# A nanobody against a Rhizobium/Agrobacterium toxin, swap by swap

Our starting design was a nanobody that sat against a mostly helical face of its target, a toxin from the Rhizobium/Agrobacterium group.

The target: MNFWKKCIANMSGEAKGYKLAPRARRDLAEIWRYTFETWSLAQADAYYGDIISTVQAIASGRKRGKPIDQIHQGYLTCSCGSHWIVYRQRGAQVVIIRILHQRMNLSRHL

The starting binder: QVQLVESGGALVQPGGSLRLSCAASGFTSNDGAMSWYRQAPGKEREWVAAILLRNGKTSYEDSVKGRFTISRDDARNTVYLQMNSLKPEDTAVYYCARQLYRDDIIESYWGQGTQVTVSS

Modelled complex:
Amino acid sequence: MNFWKKCIANMSGEAKGYKLAPRARRDLAEIWRYTFETWSLAQADAYYGDIISTVQAIASGRKRGKPIDQIHQGYLTCSCGSHWIVYRQRGAQVVIIRILHQRMNLSRHL
Amino acid sequence: QVQLVESGGALVQPGGSLRLSCAASGFTSNDGAMSWYRQAPGKEREWVAAILLRNGKTSYEDSVKGRFTISRDDARNTVYLQMNSLKPEDTAVYYCARQLYRDDIIESYWGQGTQVTVSS
């Protein structure tokens, strides 16, 4: 069985109650490439999977982030590894706004 | 139509060498990676080596480091795995894979595999 094909098919954003905004998609690709370049393909794939699993947990209500209204009204953050997943709730759908390294200044990048 | 075709699998003695090839067709993006995985009987498929297409950066699983080399020939759209100092534990079906970022997900495409057997 093709593990990655199965993972991709199971991660349809609209079917799973979440959507990545365009900048969040770029953030995720950049994280994958950086992890590949710094460590390995295996670690890049594993970390990518951890981020997507966290997004799925947010969308299903299994995880709830911390509001950051002092930075951007309506945004929440949830941690995954060394990154913040920045999102908002839009009706029944979670929209992932950014995926930023925890050492980045959130107000500067939001 | 995208396609990955592996070749070069063979029976080889311990300590021997073998070069696998993976010819790719139908891919229009140079984003992502080409990689080799292997699956021994009764085991889960495991990653072996990868090359990032953007800049040629390579990475290797620890047990093959120093013995295997991944490389590519952009003119032929082909990736190679040079395997040296082969051991019986390297016996597996070797799969070529292409990872690319598309529509906010990492998509993986797989070849059919080529058998490598290391036995005296």

Numbering is sequential along each chain, not by an antibody scheme. All structures and outcomes here came from a prediction model, not from measurement, and real binding may differ.

In CDR2, binder L52 lay against target W32, F36 and E37, while framework W47 covered target S40, L41 and A42. CDR3 reached across to target I8, R25 and Y48. We compare each round with the baseline, the best design up to that point.

## Round 1: A33S/Y101P

Under A33S/Y101P, the predicted interface became stronger. Binder position 33 went from resting on target F36 to grazing it. Binder Y101 had leaned on target A29; the proline instead met target W32 and Y48, aromatic partners that suit its ring. Binder D103 and D104 gained hydrogen bonds to target Y48 and Y18, respectively. This round could not separate the swaps, and both entered the baseline.

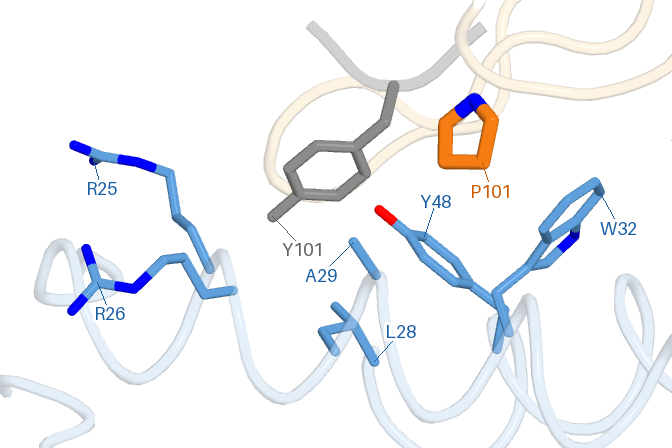
Y101P, with the old side chain gray, the new one orange, and target residues including A29, W32 and Y48 blue. These views use one predicted model apiece and draw its polar contacts as dashes; only those that persist from model to model count as bonds in the text.

## Round 2: D104G

D104G yielded a far looser binder in the prediction and was dropped. Binder D104 had formed a salt bridge with target K16, hydrogen-bonded to target Y18 and touched target I52. Glycine has no side chain for those jobs, which may explain why the variant could not be placed reliably.

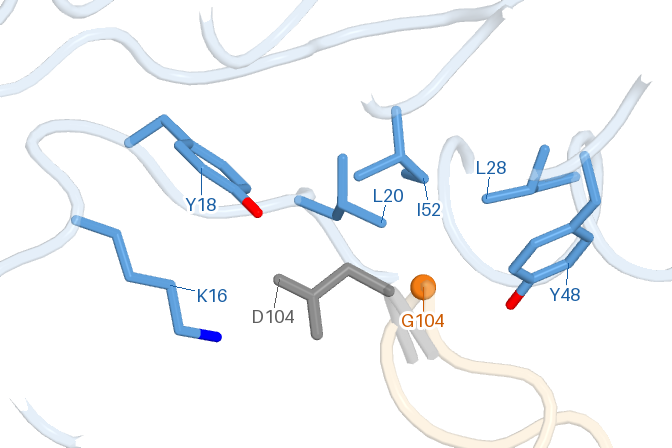
D104G laid onto the baseline's pose, near target K16, Y18 and I52.

## Round 3: R102G/D103G

The R102G/D103G variant was predicted to bind about equally, so the baseline stood. Binder R102 had only brushed target Y48, while binder D103 had touched target R25. In a shifted pose, both glycines hydrogen-bonded to target Y48 through their backbones, suggesting that main chain mattered more than side chains here.

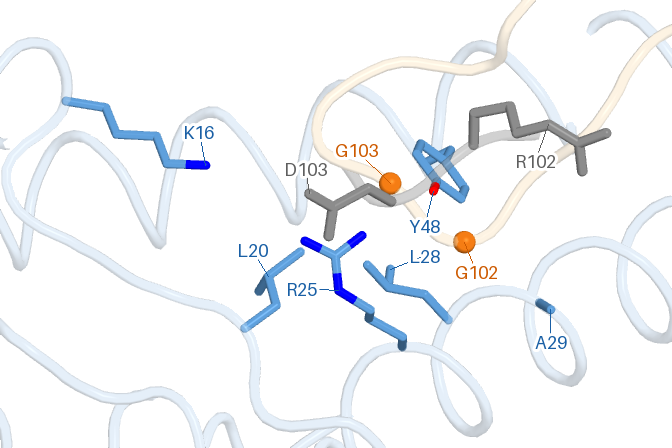
R102G/D103G beside target R25, A29 and Y48.

## Round 4: P101I

With P101I, the modelled interface became neither stronger nor weaker. Isoleucine kept proline's contact with target W32 but traded target Y48 for R33. As the pose moved, binder D31 gained a salt bridge to target R33, while binder D103 and D104 lost hydrogen bonds. The changes perhaps cancelled, and proline stayed.

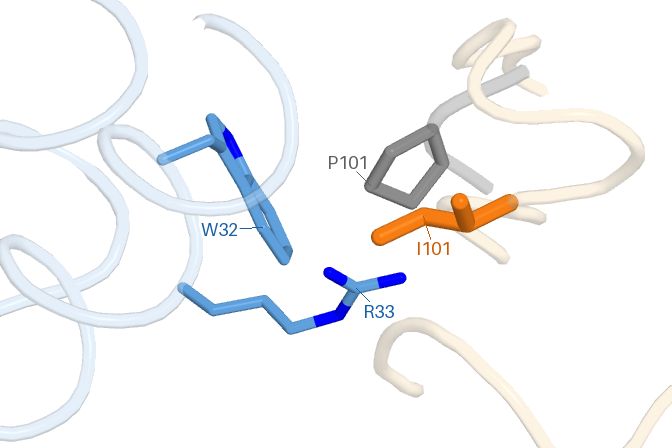
P101I near target W32 and R33, with the old binder laid onto the new pose.

## Round 5: S33A

S33A gave a tighter predicted binder and became the baseline. Serine had skimmed target W32, F36 and L41; alanine settled against W32, its methyl group plausibly suiting that nonpolar patch better than a hydroxyl. Only Y101P now differed from the start, so the proline earned the credit for round 1.

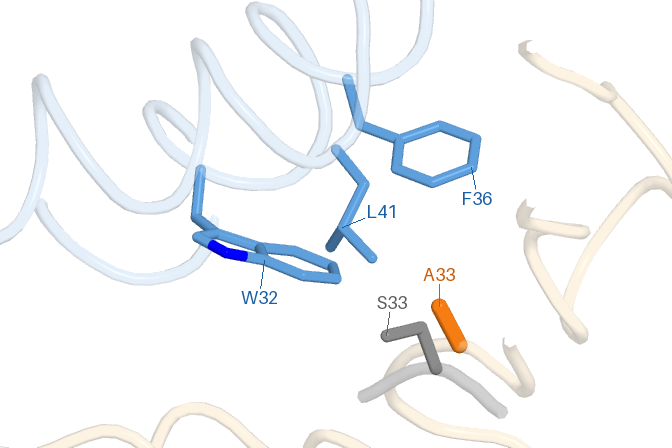
S33A among target W32, F36 and L41.

## Round 6: L52N

The L52N variant was expected to bind far worse and was set aside. Leucine had spanned target W32, F36 and E37, whereas asparagine reached only F36. The pose shifted, and binder W47 lost target S40 and L41. A polar amide was probably a poor cover for this aromatic surface.

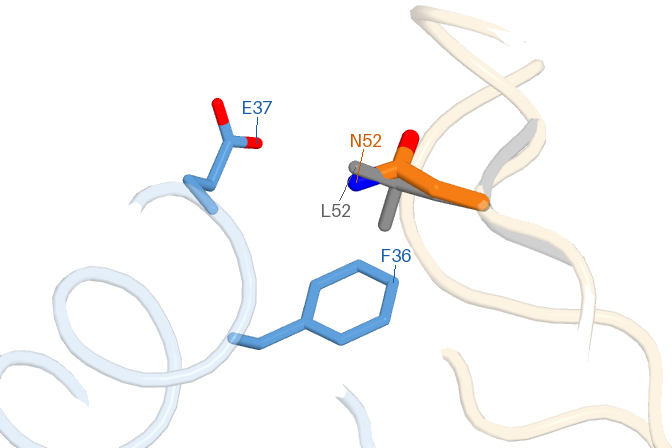
L52N near target F36 and E37, with the old binder laid onto the new pose.

## Round 7: D103E

Under D103E, the computed interface became weaker, so aspartate remained. Both residues lay against target R25 and made a backbone hydrogen bond to target Y48. The contacts did not explain the decline.

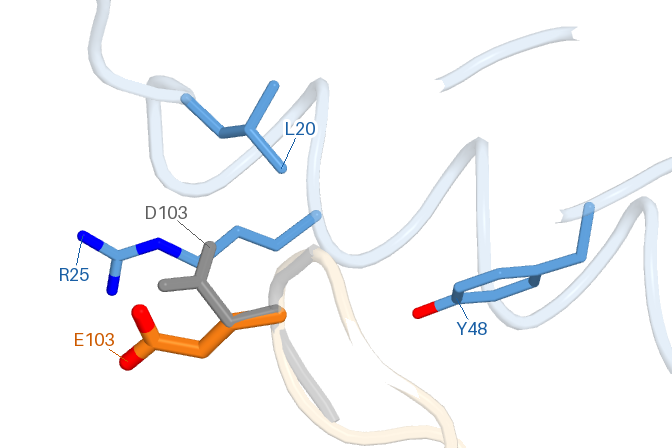
D103E beside target L20, R25 and Y48.

## Round 8: Q99Y/I105F

Q99Y/I105F produced a much looser predicted binder and was not kept. Binder Q99 had rested on target L41, and the backbone of binder I105 had hydrogen-bonded to target Y48. The variant had no dependable pose. The bulky rings may have crowded the interface, but neither could be blamed alone.

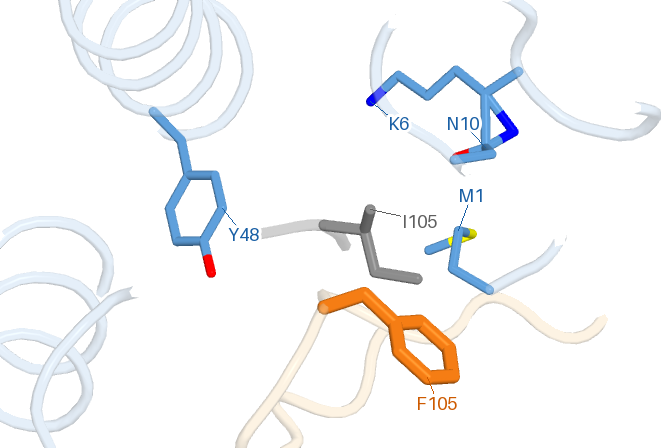
I105F laid onto the baseline's pose, near target K6, N10 and Y48.

## Round 9: P101R/D103G

The P101R/D103G variant bound far worse in the model and was discarded. Binder P101 had sat against target W32 and Y48, and binder D103 against target R25; now the placement was uncertain. Since glycine at 103 had been tolerated in round 3, suspicion fell on the long, charged arginine, although it was not tested alone.

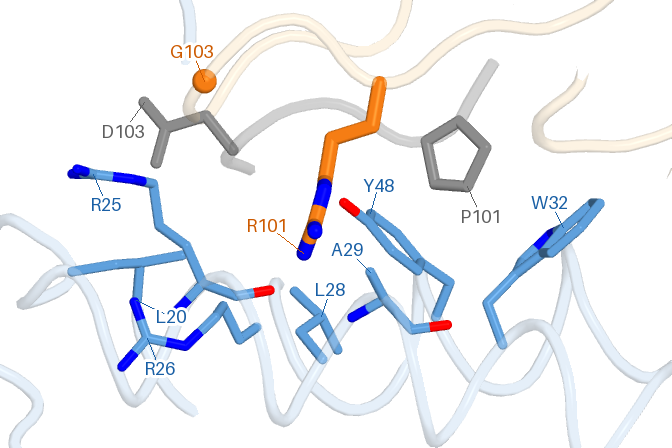
P101R/D103G laid onto the baseline's pose, near target R25, W32 and Y48.

## Round 10: A33V/K57R

With A33V/K57R, the predicted interface became far weaker, and the baseline held. Valine added target F36 and L41 to alanine's contact with W32. Arginine kept lysine's contacts and added a hydrogen bond to the backbone of target E37. But the pose moved, and binder W47, A50 and L52 each lost packing. Local gains apparently cost the wider fit, through either swap or both.

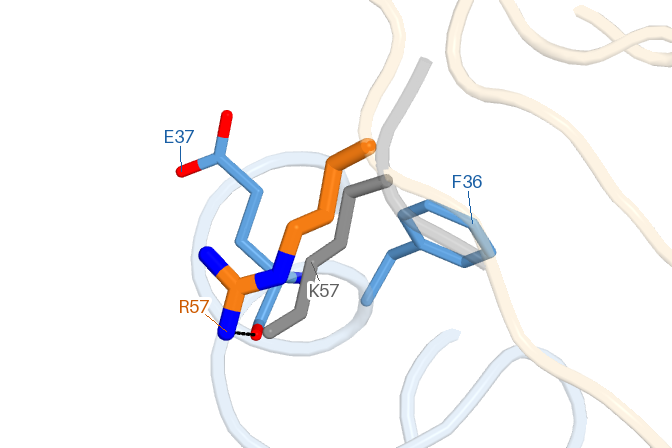
K57R beside target F36 and E37.

## Round 11: S35V

S35V yielded a tighter binder in the prediction and joined the baseline. Serine had scarcely reached target L41, while valine pressed against it, a natural pairing of nonpolar side chains. In the adjusted pose, binder Q99 left target L41 to hydrogen-bond with target D45, binder S59 gained target F36, and binder P101 gained target A29.

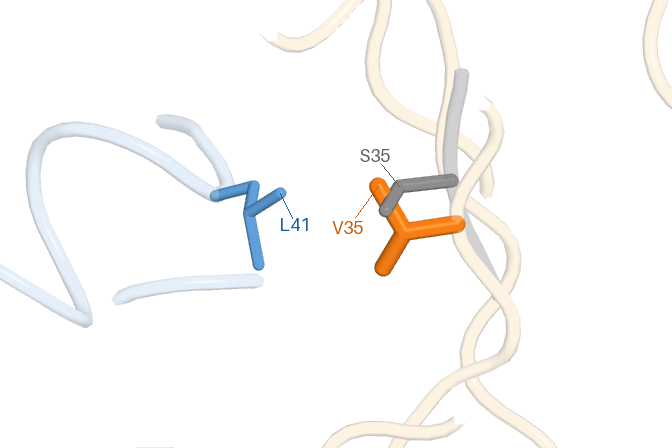
S35V next to target L41.

## Round 12: R102A/I106N

The R102A/I106N variant was predicted to bind far worse and went no further. Binder position 102 lost only a glancing contact. Binder I106, however, had lain against target D45 and Y48, whereas asparagine merely grazed target C7, I8 and Y48 in a shifted pose. Losing isoleucine's nonpolar bulk seemed the likelier cause, though the pairing left that unproven.

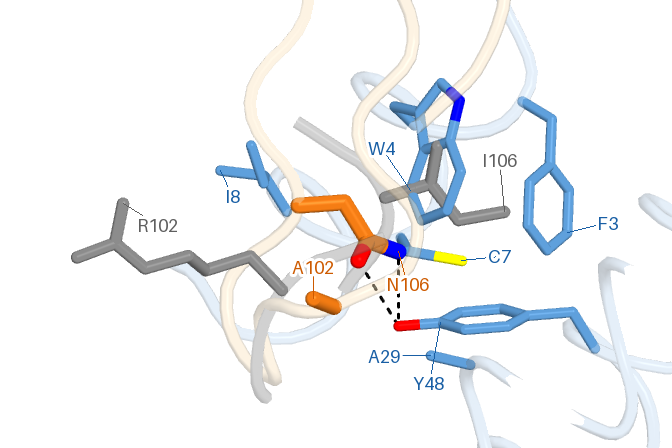
R102A/I106N near target C7, I8 and Y48, with the old binder laid onto the new pose.

## Round 13: Q99Y/I105M

Under Q99Y/I105M, the modelled interface became much weaker, and neither swap was retained. Binder Q99 had hydrogen-bonded to target D45, and binder I105 had contacted target I8 and Y48. No trustworthy pose emerged. Tyrosine was the common factor with round 8, but both variants also replaced the isoleucine.

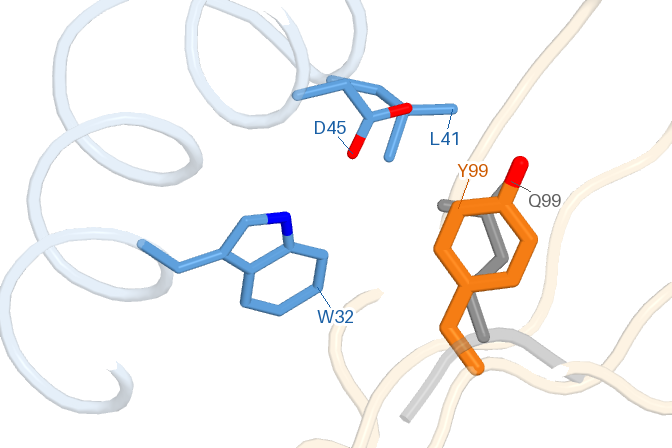
Q99Y laid onto the baseline's pose, near target W32, L41 and D45.

## Round 14: Q99H

Q99H gave a far looser predicted binder, so glutamine stayed. Changing this position alone was enough to leave the pose unresolved. Glutamine's slim, flexible side chain had reached target D45, and a rigid ring probably fitted that space poorly, consistent with both tyrosine variants.

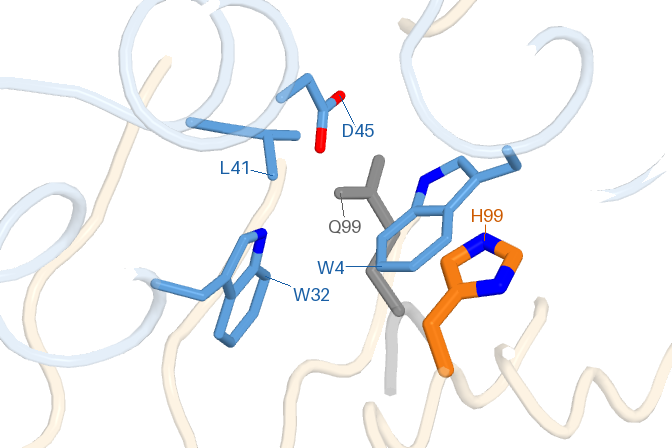
Q99H among target W4, W32, L41 and D45.

## Round 15: S59G/Y109A

The S59G/Y109A variant was expected to bind about equally and was not adopted. Binder S59 had touched target F36 and hydrogen-bonded to the backbone of target L41; glycine only brushed F36. Binder position 109 had no lasting contact before or after. Serine's interactions therefore appeared dispensable, at least in this pairing.

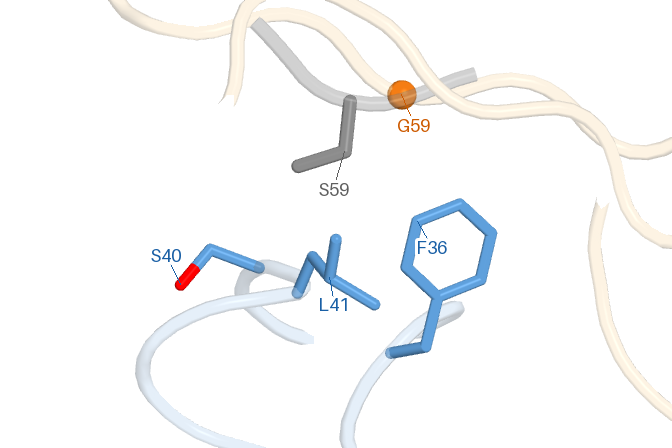
S59G beside target F36, S40 and L41.

## Round 16: D104G

With D104G, now on the baseline carrying A33 and V35, the computed interface became weaker, and aspartate stayed. The swap removed contacts with target K16, Y18 and I52. In a shifted pose, glycine's backbone hydrogen-bonded to target Y48, and binder D103 formed a salt bridge with target R25. That partial compensation may explain why the loss was milder than in round 2.

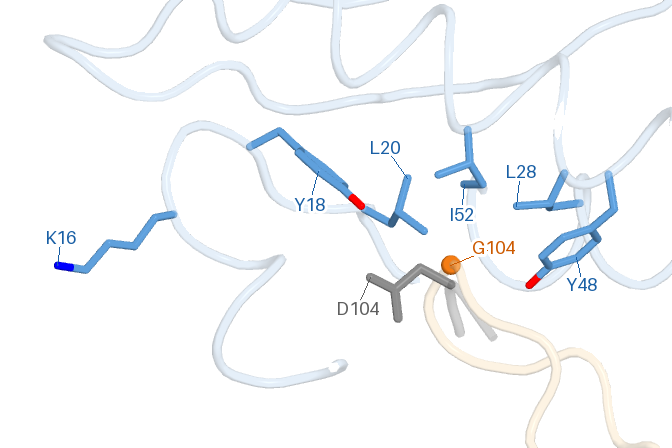
D104G near target K16, Y18, Y48 and I52.

## The overall best: S35V/Y101P

The best design came from round 11. It carried S35V/Y101P and was predicted to bind far better than the start, with a confidently modelled interface.

Its sequence: QVQLVESGGALVQPGGSLRLSCAASGFTSNDGAMVWYRQAPGKEREWVAAILLRNGKTSYEDSVKGRFTISRDDARNTVYLQMNSLKPEDTAVYYCARQLPRDDIIESYWGQGTQVTVSS

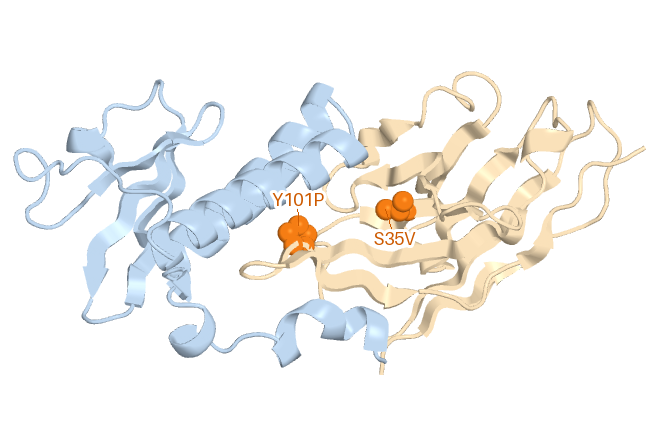
The whole complex, with the target pale blue, the binder pale orange and the S35V/Y101P side chains as orange spheres.

So what did this target want? The predictions favored nonpolar cover for target W32, F36 and L41: leucine at binder position 52, valine at 35, and alanine over serine at 33. At binder 101 they favored proline against target W32 and Y48, with isoleucine about as good.

They also favored particular polar partners, with binder D104 facing target K16 and Y18, and binder Q99 facing target D45. Keeping binder I105 and I106 looked prudent, on the evidence of paired swaps only, while the side chains at binder 59, 102 and 109 seemed to matter little.

The predictions argued against a polar amide at binder 52, a ring at 99, glutamate at 103 and glycine at 104. Less certainly, they warned against arginine at 101 and against enlarging 33 and 57 together.